The target is the VPS9 domain of the UPF0507 protein LELG_01076 from Lodderomyces elongisporus.

Target sequence: ADYDPSATKVMTSAKYEQLSCLSLNQLDVPLNKPWQLNELHHRIYQAVQELKKLSTSSTTTSTLAAKMQIIYNTINILTNPSQHAPMAPDLVIDADTLMALLIMTIVHAKVDNFEAHLFYIESFSASDVVCDGHFSYIMSTLDAVICHLSDNDKGLNT

Starting minibinder sequence: SRFFRAGRSGRRRRWSRESRKLYLQVLGVLLEALRAEVASAASPAEVAAVIARKEGVFLRLVERFSVSPRERERAARRLERAIGEALREKYR

Predicted starting complex, target first:
């Protein structure tokens, strides 16, 4: 691990396929009532569609601002009520639950070169881009998720 | 974490295959962002600012990955070509 940490932190197509059967049950999400799980799956589905935009190459999705917005939108989708059950009570998403939802989102979005997009965004964070504490927290959370998923010996199913 | 990945490359004399792969992927992301931001720029001053920022990111990328002089020259040529192509497309 210490001798080649970069090799273990690259999400490959094989790694995504290895993780494709991951479920919320395996991530110990404490929100387990049927309506809660249904809501979380709707949020994950929408967040997956948003995060997949990183995989496209166009003038509207490849800019730094667009990548940051995609990241913000993904988090907002996961932490705010979906439109599928507008009368349902609000869900409070704590840090551990957000981590689980991000794992599900990343695993299913299957963004090629995901780590490279994060590395690129972080290259600008100190001097060229206005980054508030909220975005910094989001990026740190994503880094933690990637480190977790890249560690095969510490995978959630082992 | 990102500091772990960048700082852990204290052994900078040897490139792992995975470190080179990540470097090339980040370079690709940089070049795509350059093309898009030049296309979106509203003025020649904004175009120049975009190019200058991307050149700064390029230099930081080369330094953080301890890129060999040969690989640095290769990447610099890719960057120069991407800049030229973006300018030709914008001002055609």
């Amino acid at each position: 691990a210490d001798y080649d940490p970069s090799a273990t932190k690259v999400m490959t197509s094989a790694k995504y396929e290895q993780l494709s059967c991951l479920s919320l049950n395996q991530l110990d999400v404490p929100l387990n009532k049927p309506w809660q799980l249904n809501e979380l799956h709707h949020r994950i589905y929408q967040a997956v569609q948003e995060l997949k935009k990183l995989s496209t190459s166009s003038t509207t999705t490849s800019t730094l601002a667009a990548k940051m917005q995609i990241i913000y939108n993904t988090i907002n989708i996961l932490t705010n009520p979906s439109q599928h059950a507008p009368m349902a009570p609000d869900l409070v998403i704590d840090a551990d639950t957000l981590m689980a939802l991000l794992i599900m989102t990343i695993v299913h979005a299957k963004v090629d070169n995901f780590e490279a997009h994060l590395f690129y965004i972080e290259s600008f964070s100190a001097s060229d881009v206005v980054c508030d504490g909220h975005f910094s927290y989001i990026m740190s959370t994503l880094d933690a998720v990637i480190c977790h998923l890249s560690d095969n010996d510490k995978g959630l199913n082992t | 974490s990102r500091f772990f990945r960048a700082g852990r490359s204290g052994r900078r004399r040897r490139w792992s295959r995975e470190s080179r792969k990540l470097y090339l992927q980040v370079l690709g992301v940089l070049l795509e962002a350059l093309r898009a931001e030049v296309a979106s720029a509203a003025s020649p001053a904004e175009v120049a600012a975009v190019i200058a920022r991307k050149e700064g990111v390029f230099l930081r990328l080369v330094e953080r990955f301890s890129v060999s002089p040969r690989e640095r020259e290769r990447a610099a040529r890719r960057l120069e070509r991407a800049i030229g192509e973006a300018l030709r497309e914008k001002y055609r």

All structures and outcomes described here were predicted by a model, and none was measured in an experiment.

## Mutant 1

The double replacement S16->N/S40->Q gave a large predicted gain and became the running best. On binder helix 2, S40 had only grazed the target's T59, whereas the longer Q40 hydrogen-bonded to its backbone. The binder also shifted, and its E32 formed a hydrogen bond to target S57. Binder position 16, in a loop, made no lasting contact as either residue. Glutamine's reach is the more obvious explanation, although neither replacement was tested alone.

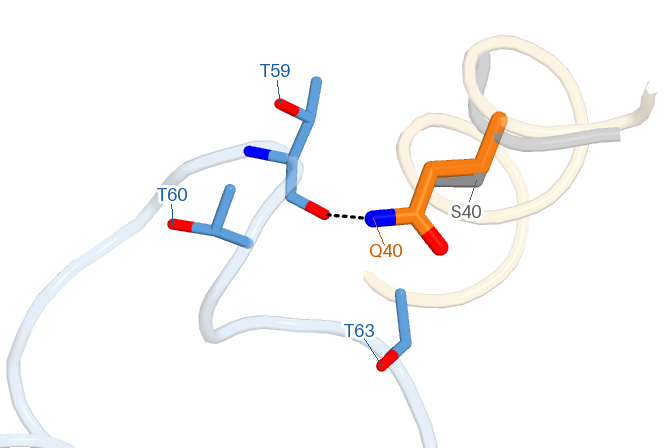
S40->Q with target T59, T60 and T63, showing the old side chain in gray, the new one in orange and target residues in blue. These views use one predicted model apiece and draw its polar contacts as dashes; some don't hold up in repeat predictions, and the text doesn't count them.

## Mutant 2

Q25->E/R60->Q ranked about level with the running best and was not kept. On binder helix 2, E25 preserved the contact with target N113 and added a salt bridge to target K9. On helix 3, R60 had formed a salt bridge with target D128, while the uncharged Q60 merely brushed target S123. One charge pair may have offset the other.

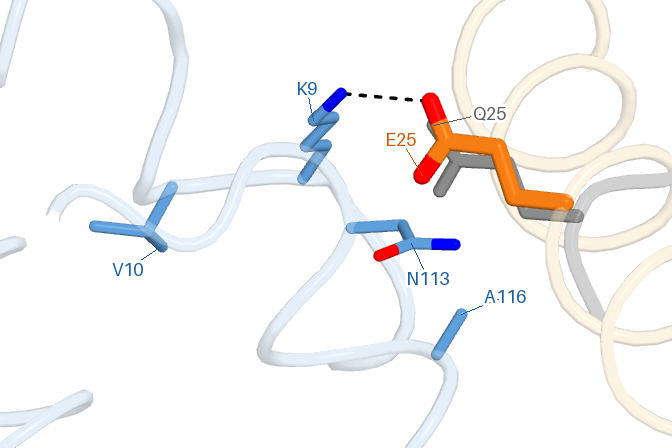
Q25->E with target K9, V10, N113 and A116.

## Mutant 3

G7->F was disfavored by the calculation, so mutant 1 remained the running best. The binder's loop glycine had scarcely reached target F119, and the new ring rested against it. However, the binder moved, separating its R64 from that same F119 and its R53 from target D128. The new hydrophobic contact apparently did not make up for the rearrangement.

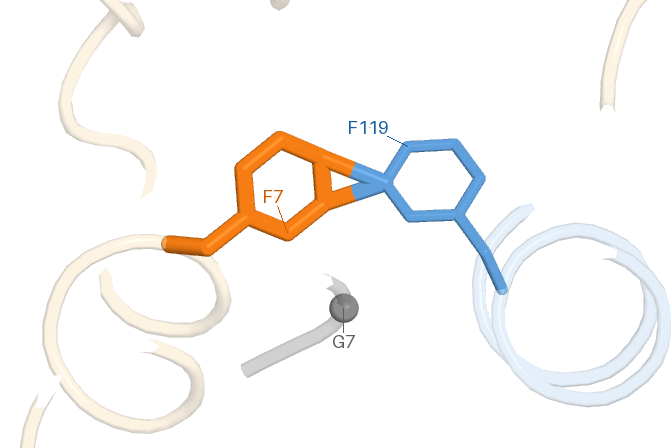
G7->F with target F119, the old binder overlaid on the new pose.

## Mutant 4

The conservative replacement R8->K brought no clear predicted change and was dropped. In the binder's loop, R8 had lightly touched target D143, and K8 had no stable partner. In the shifted pose, binder R2 formed a salt bridge with D143, while binder E32 and R53 lost their contacts with target S57 and D128, respectively. The arginine at position 8 seemed to contribute little.

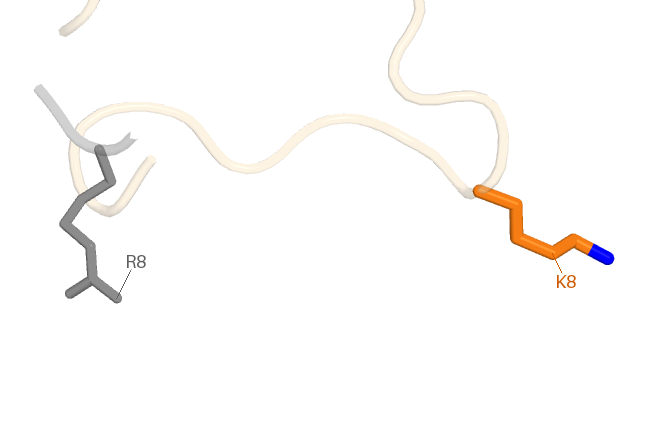
R8->K, with the old binder overlaid on the new pose and no target residue near enough to draw.

## Mutant 5

With N16->D/Q25->E, the design was expected to bind about as well as the running best, which stayed unchanged. Binder position 16 still had no steady partner. Binder E25 kept the contact with target N113 and paired with target K9, but also lay near the target's negative D112. Binder K21, meanwhile, came up against the positive K9. These like-charge neighbors may have cancelled the benefit of the salt bridge.

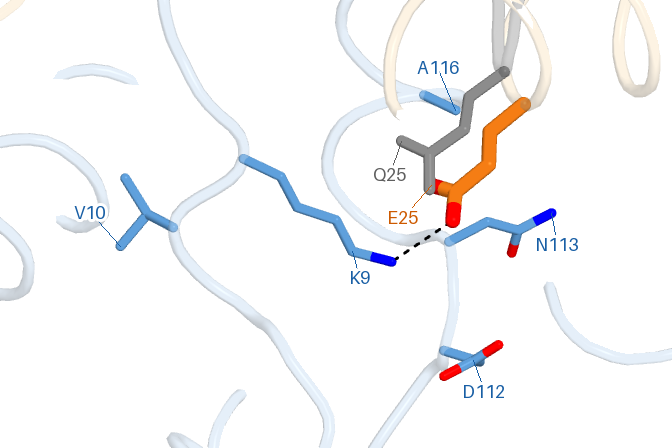
Q25->E with target K9, V10, D112, N113 and A116.

## Mutant 6

G7->R/Q25->Y/E32->Y/K54->V ranked far worse and was discarded. In the running best, binder G7 had skimmed target F119, and Q25 had leaned on target N113. Binder E32 and K54 had hydrogen-bonded to target S57 and Y120, respectively. The model could not place the mutant reliably, so its new contacts were unknown, and the loss could not be assigned to any one replacement.

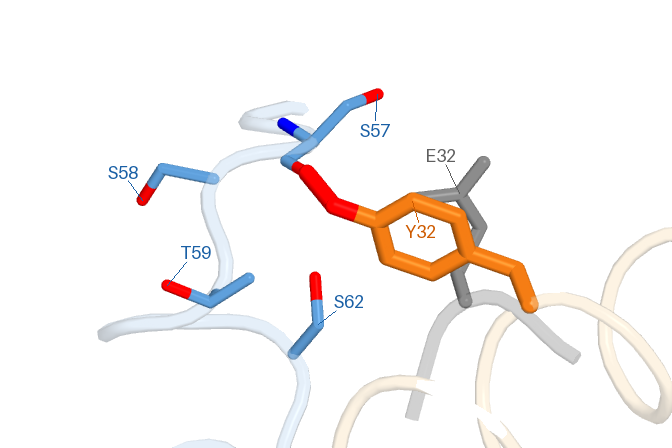
E32->Y with target S57, S58, T59 and S62.

## Mutant 7

A33->V was strongly favored by the calculation and became the running best. On binder helix 2, A33 had touched only target Y120. Valine kept that contact and also reached target T63, L64 and K67, suggesting that its two extra methyl groups filled space that alanine had left empty.

As the binder settled, its E32 exchanged the hydrogen bond to target S57 for one to S62 and gained a salt bridge to K67. Binder A36 also met target T63. A small change in one side chain had thus altered its neighbors' contacts too.

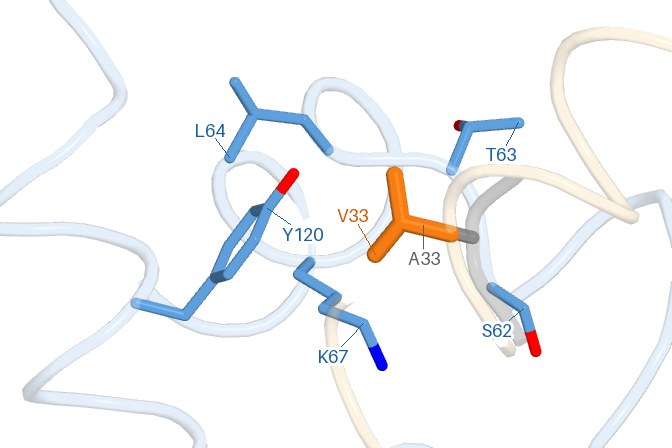
A33->V with target S62, T63, L64, K67 and Y120.

## Mutant 8

A large predicted loss followed Q25->I/V33->Y/E37->L/F65->I, and none of these replacements was carried forward. Previously, binder Q25 had contacted target N113, V33 had nestled beside target Y120, E37 had hydrogen-bonded to the backbone of target L64, and F65 had lain against target Y3 and F119. No trustworthy pose emerged for the mutant. Tyrosine may have been too large for the valine's space, and a leucine side chain cannot hydrogen-bond, but these effects were not separated.

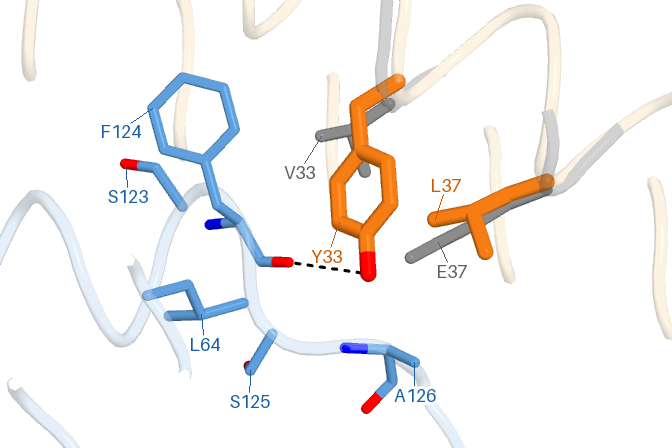
V33->Y/E37->L with target L64, S123, F124, S125 and A126, the old binder overlaid on the new pose.

## Mutant 9

The K54->F mutant was expected to be a much weaker binder, leaving mutant 7 as the running best. From binder helix 3, K54 had made a hydrogen bond to target Y120 and a salt bridge to target D128. Phenylalanine made neither and only grazed Y120. Helix 2 was affected as well: binder E37 lost its bond to the backbone of target L64, and binder Q40 left target T63. The missing lysine contacts need not have been the cause, since a rigid, bulky ring may itself have disturbed the fit.

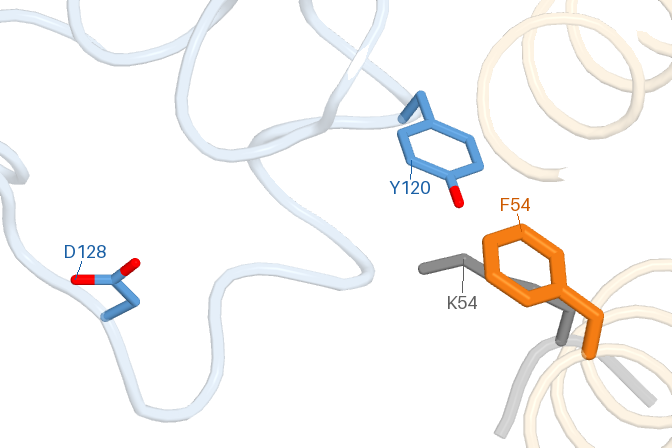
K54->F with target Y120 and D128.

## Mutant 10

V29->L ranked worse and was set aside. On binder helix 2, leucine touched the same target residues as valine had: A116, H117 and Y120. The pose changed, however, and binder V33 lost target L64 while binder E32 lost its salt bridge to target K67. Valine probably filled this site already, so that a longer side chain displaced the next turn of the helix.

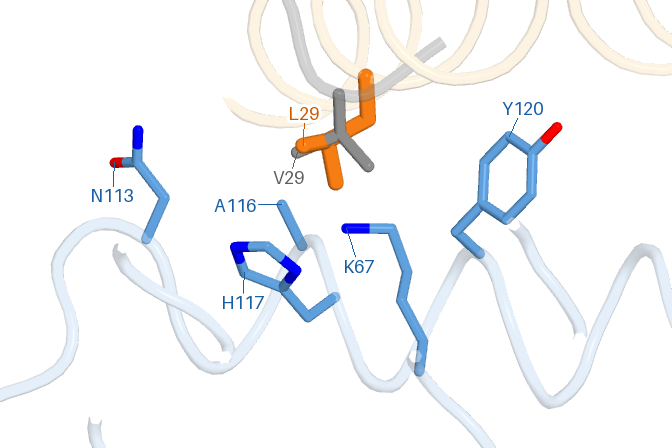
V29->L with target K67, N113, A116, H117 and Y120.

## Mutant 11

The calculation was roughly indifferent to N16->D/Q25->E/K54->L/S68->P, and the running best stood. The binder's loop residues D16 and P68 had no lasting contacts, and its E25 again paired with target K9 while lying near target D112. Binder L54 gave up the lysine's bonds to target Y120 and D128, as phenylalanine had, yet no comparable loss followed. Leucine may have been easier to accommodate, or other changes may have compensated, including a new salt bridge from binder R2 to target D143.

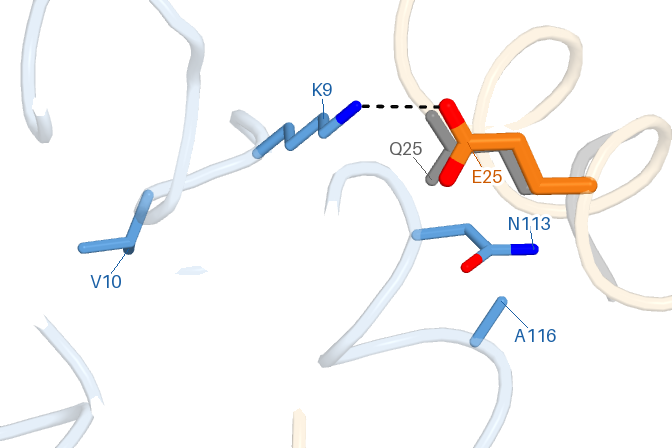
Q25->E with target K9, V10, N113 and A116.

## Mutant 12

N16->D/Q25->E/V57->Q/R60->Q produced a slight predicted gain and became the running best. On binder helix 3, V57 had rested on target F124. Q57 kept that contact and also lay against target Y120 and hydrogen-bonded to it, a role suited to glutamine's nonpolar stem and polar tip. Binder Q60 touched F124 as the arginine had, E25 added its salt bridge to target K9, and D16 had no steady partner. In the adjusted pose, binder L61 reached target F119.

The other three replacements had been neutral in pairs on an earlier design. That made V57->Q a plausible contributor, but no mutant isolated it.

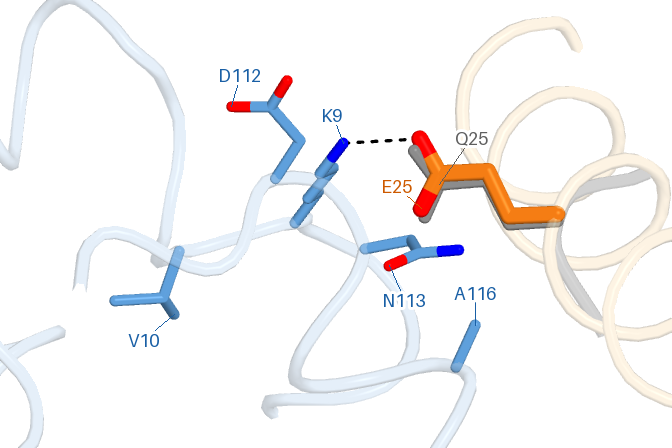
Q25->E with target K9, V10, D112, N113 and A116.

## Mutant 13

S1->R/R2->Y/E32->Y/K54->I left the ranking about where it was and was not adopted. At the binder's N-terminus, S1 had hydrogen-bonded to target E122 and R2 had paired with target E115, but neither new residue held a contact. Binder Y32 rested on target S57 in place of the glutamate's bonds to S62 and K67. Binder K54 was by now only brushing target Y120, as I54 did, so it probably had little to lose. New contacts from binder F3 to target Y137, S140 and T141 may have balanced the missing polar bonds.

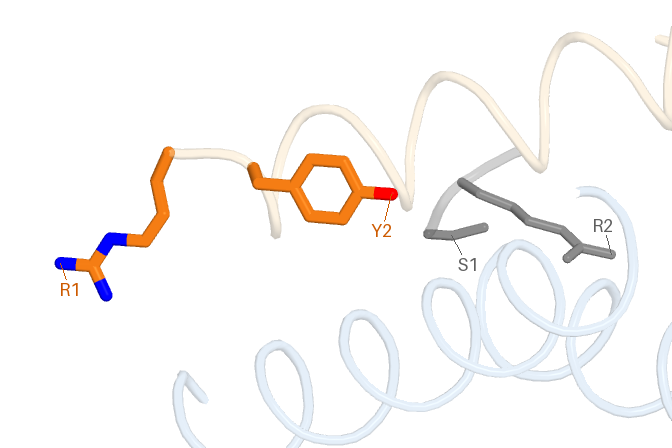
S1->R/R2->Y, with the old binder overlaid on the new pose and no target residue near enough to draw.

## Mutant 14

V33->R/Q40->Y/R64->S/F65->L was heavily disfavored by the calculation and was rejected. It replaced the binder's snugly fitted V33, the Q40 that bonded to the backbone of target T59, the R64 that bonded to target S123, and the F65 that lay against target F119. The resulting pose was too uncertain to interpret. A long, charged arginine in the valine's space was a reasonable suspect, although any of the four could have contributed.

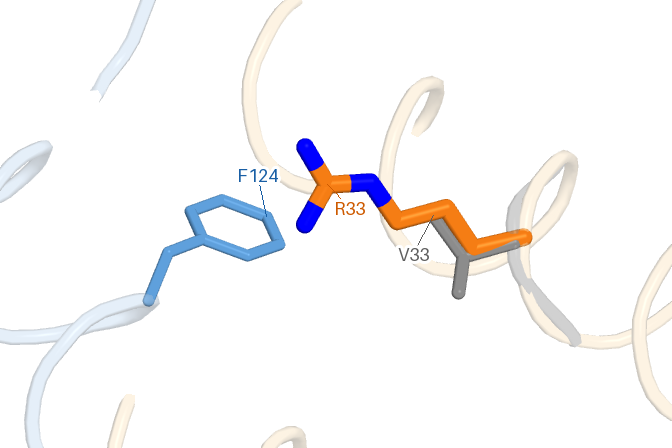
V33->R with target F124, the old binder overlaid on the new pose.

## The final design and the target's preferences

Mutant 12 was the overall best and ranked far better than the start. It carried S16->D/Q25->E/A33->V/S40->Q/V57->Q/R60->Q, and its interface was predicted with confidence.

Final sequence: SRFFRAGRSGRRRRWDRESRKLYLEVLGVLLEVLRAEVAQAASPAEVAAVIARKEGQFLQLVERFSVSPRERERAARRLERAIGEALREKYR

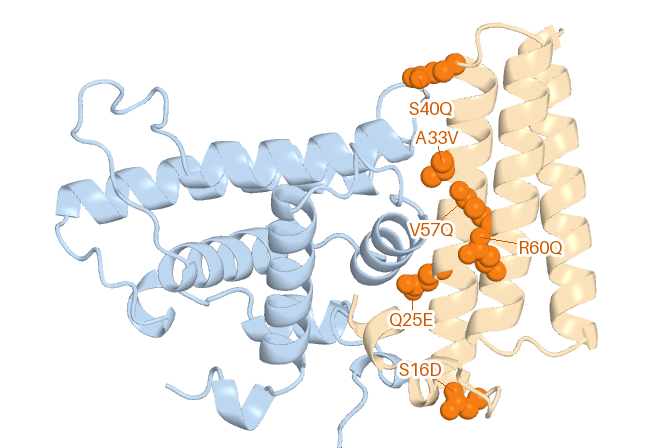
The whole final complex, with the target in pale blue, the binder in pale orange and side chains that differ from the start as orange spheres.

The predictions favored a binder whose helix 2 laid the hydrophobic L22, V26, V29, L30 and V33 across the target surface around A116, F119 and Y120. Single replacements showed that size mattered: valine ranked far above alanine at position 33, where it also reached target T63, L64 and K67, and above leucine at position 29. Farther along, the favored design used long polar side chains, E37 and Q40, to bond to the target backbone at L64 and T59.

On binder helix 3, L61 and F65 supplied hydrophobic cover for target F119, while Q57, Q60 and L61 met target F124. Binder Q57 and R64 added hydrogen bonds to target Y120 and S123. Salt bridges were less dependable guides, since mutants that gained one at binder position 25 or lost one at position 32 could rank unchanged.

The predictions argued against phenylalanine at binder positions 7 and 54 and against leucine at 29. Less certainly, because they appeared only alongside other replacements, bulky or charged residues at 33 were also disfavored, leaving a compact, branched hydrophobic side chain as the best-supported choice there.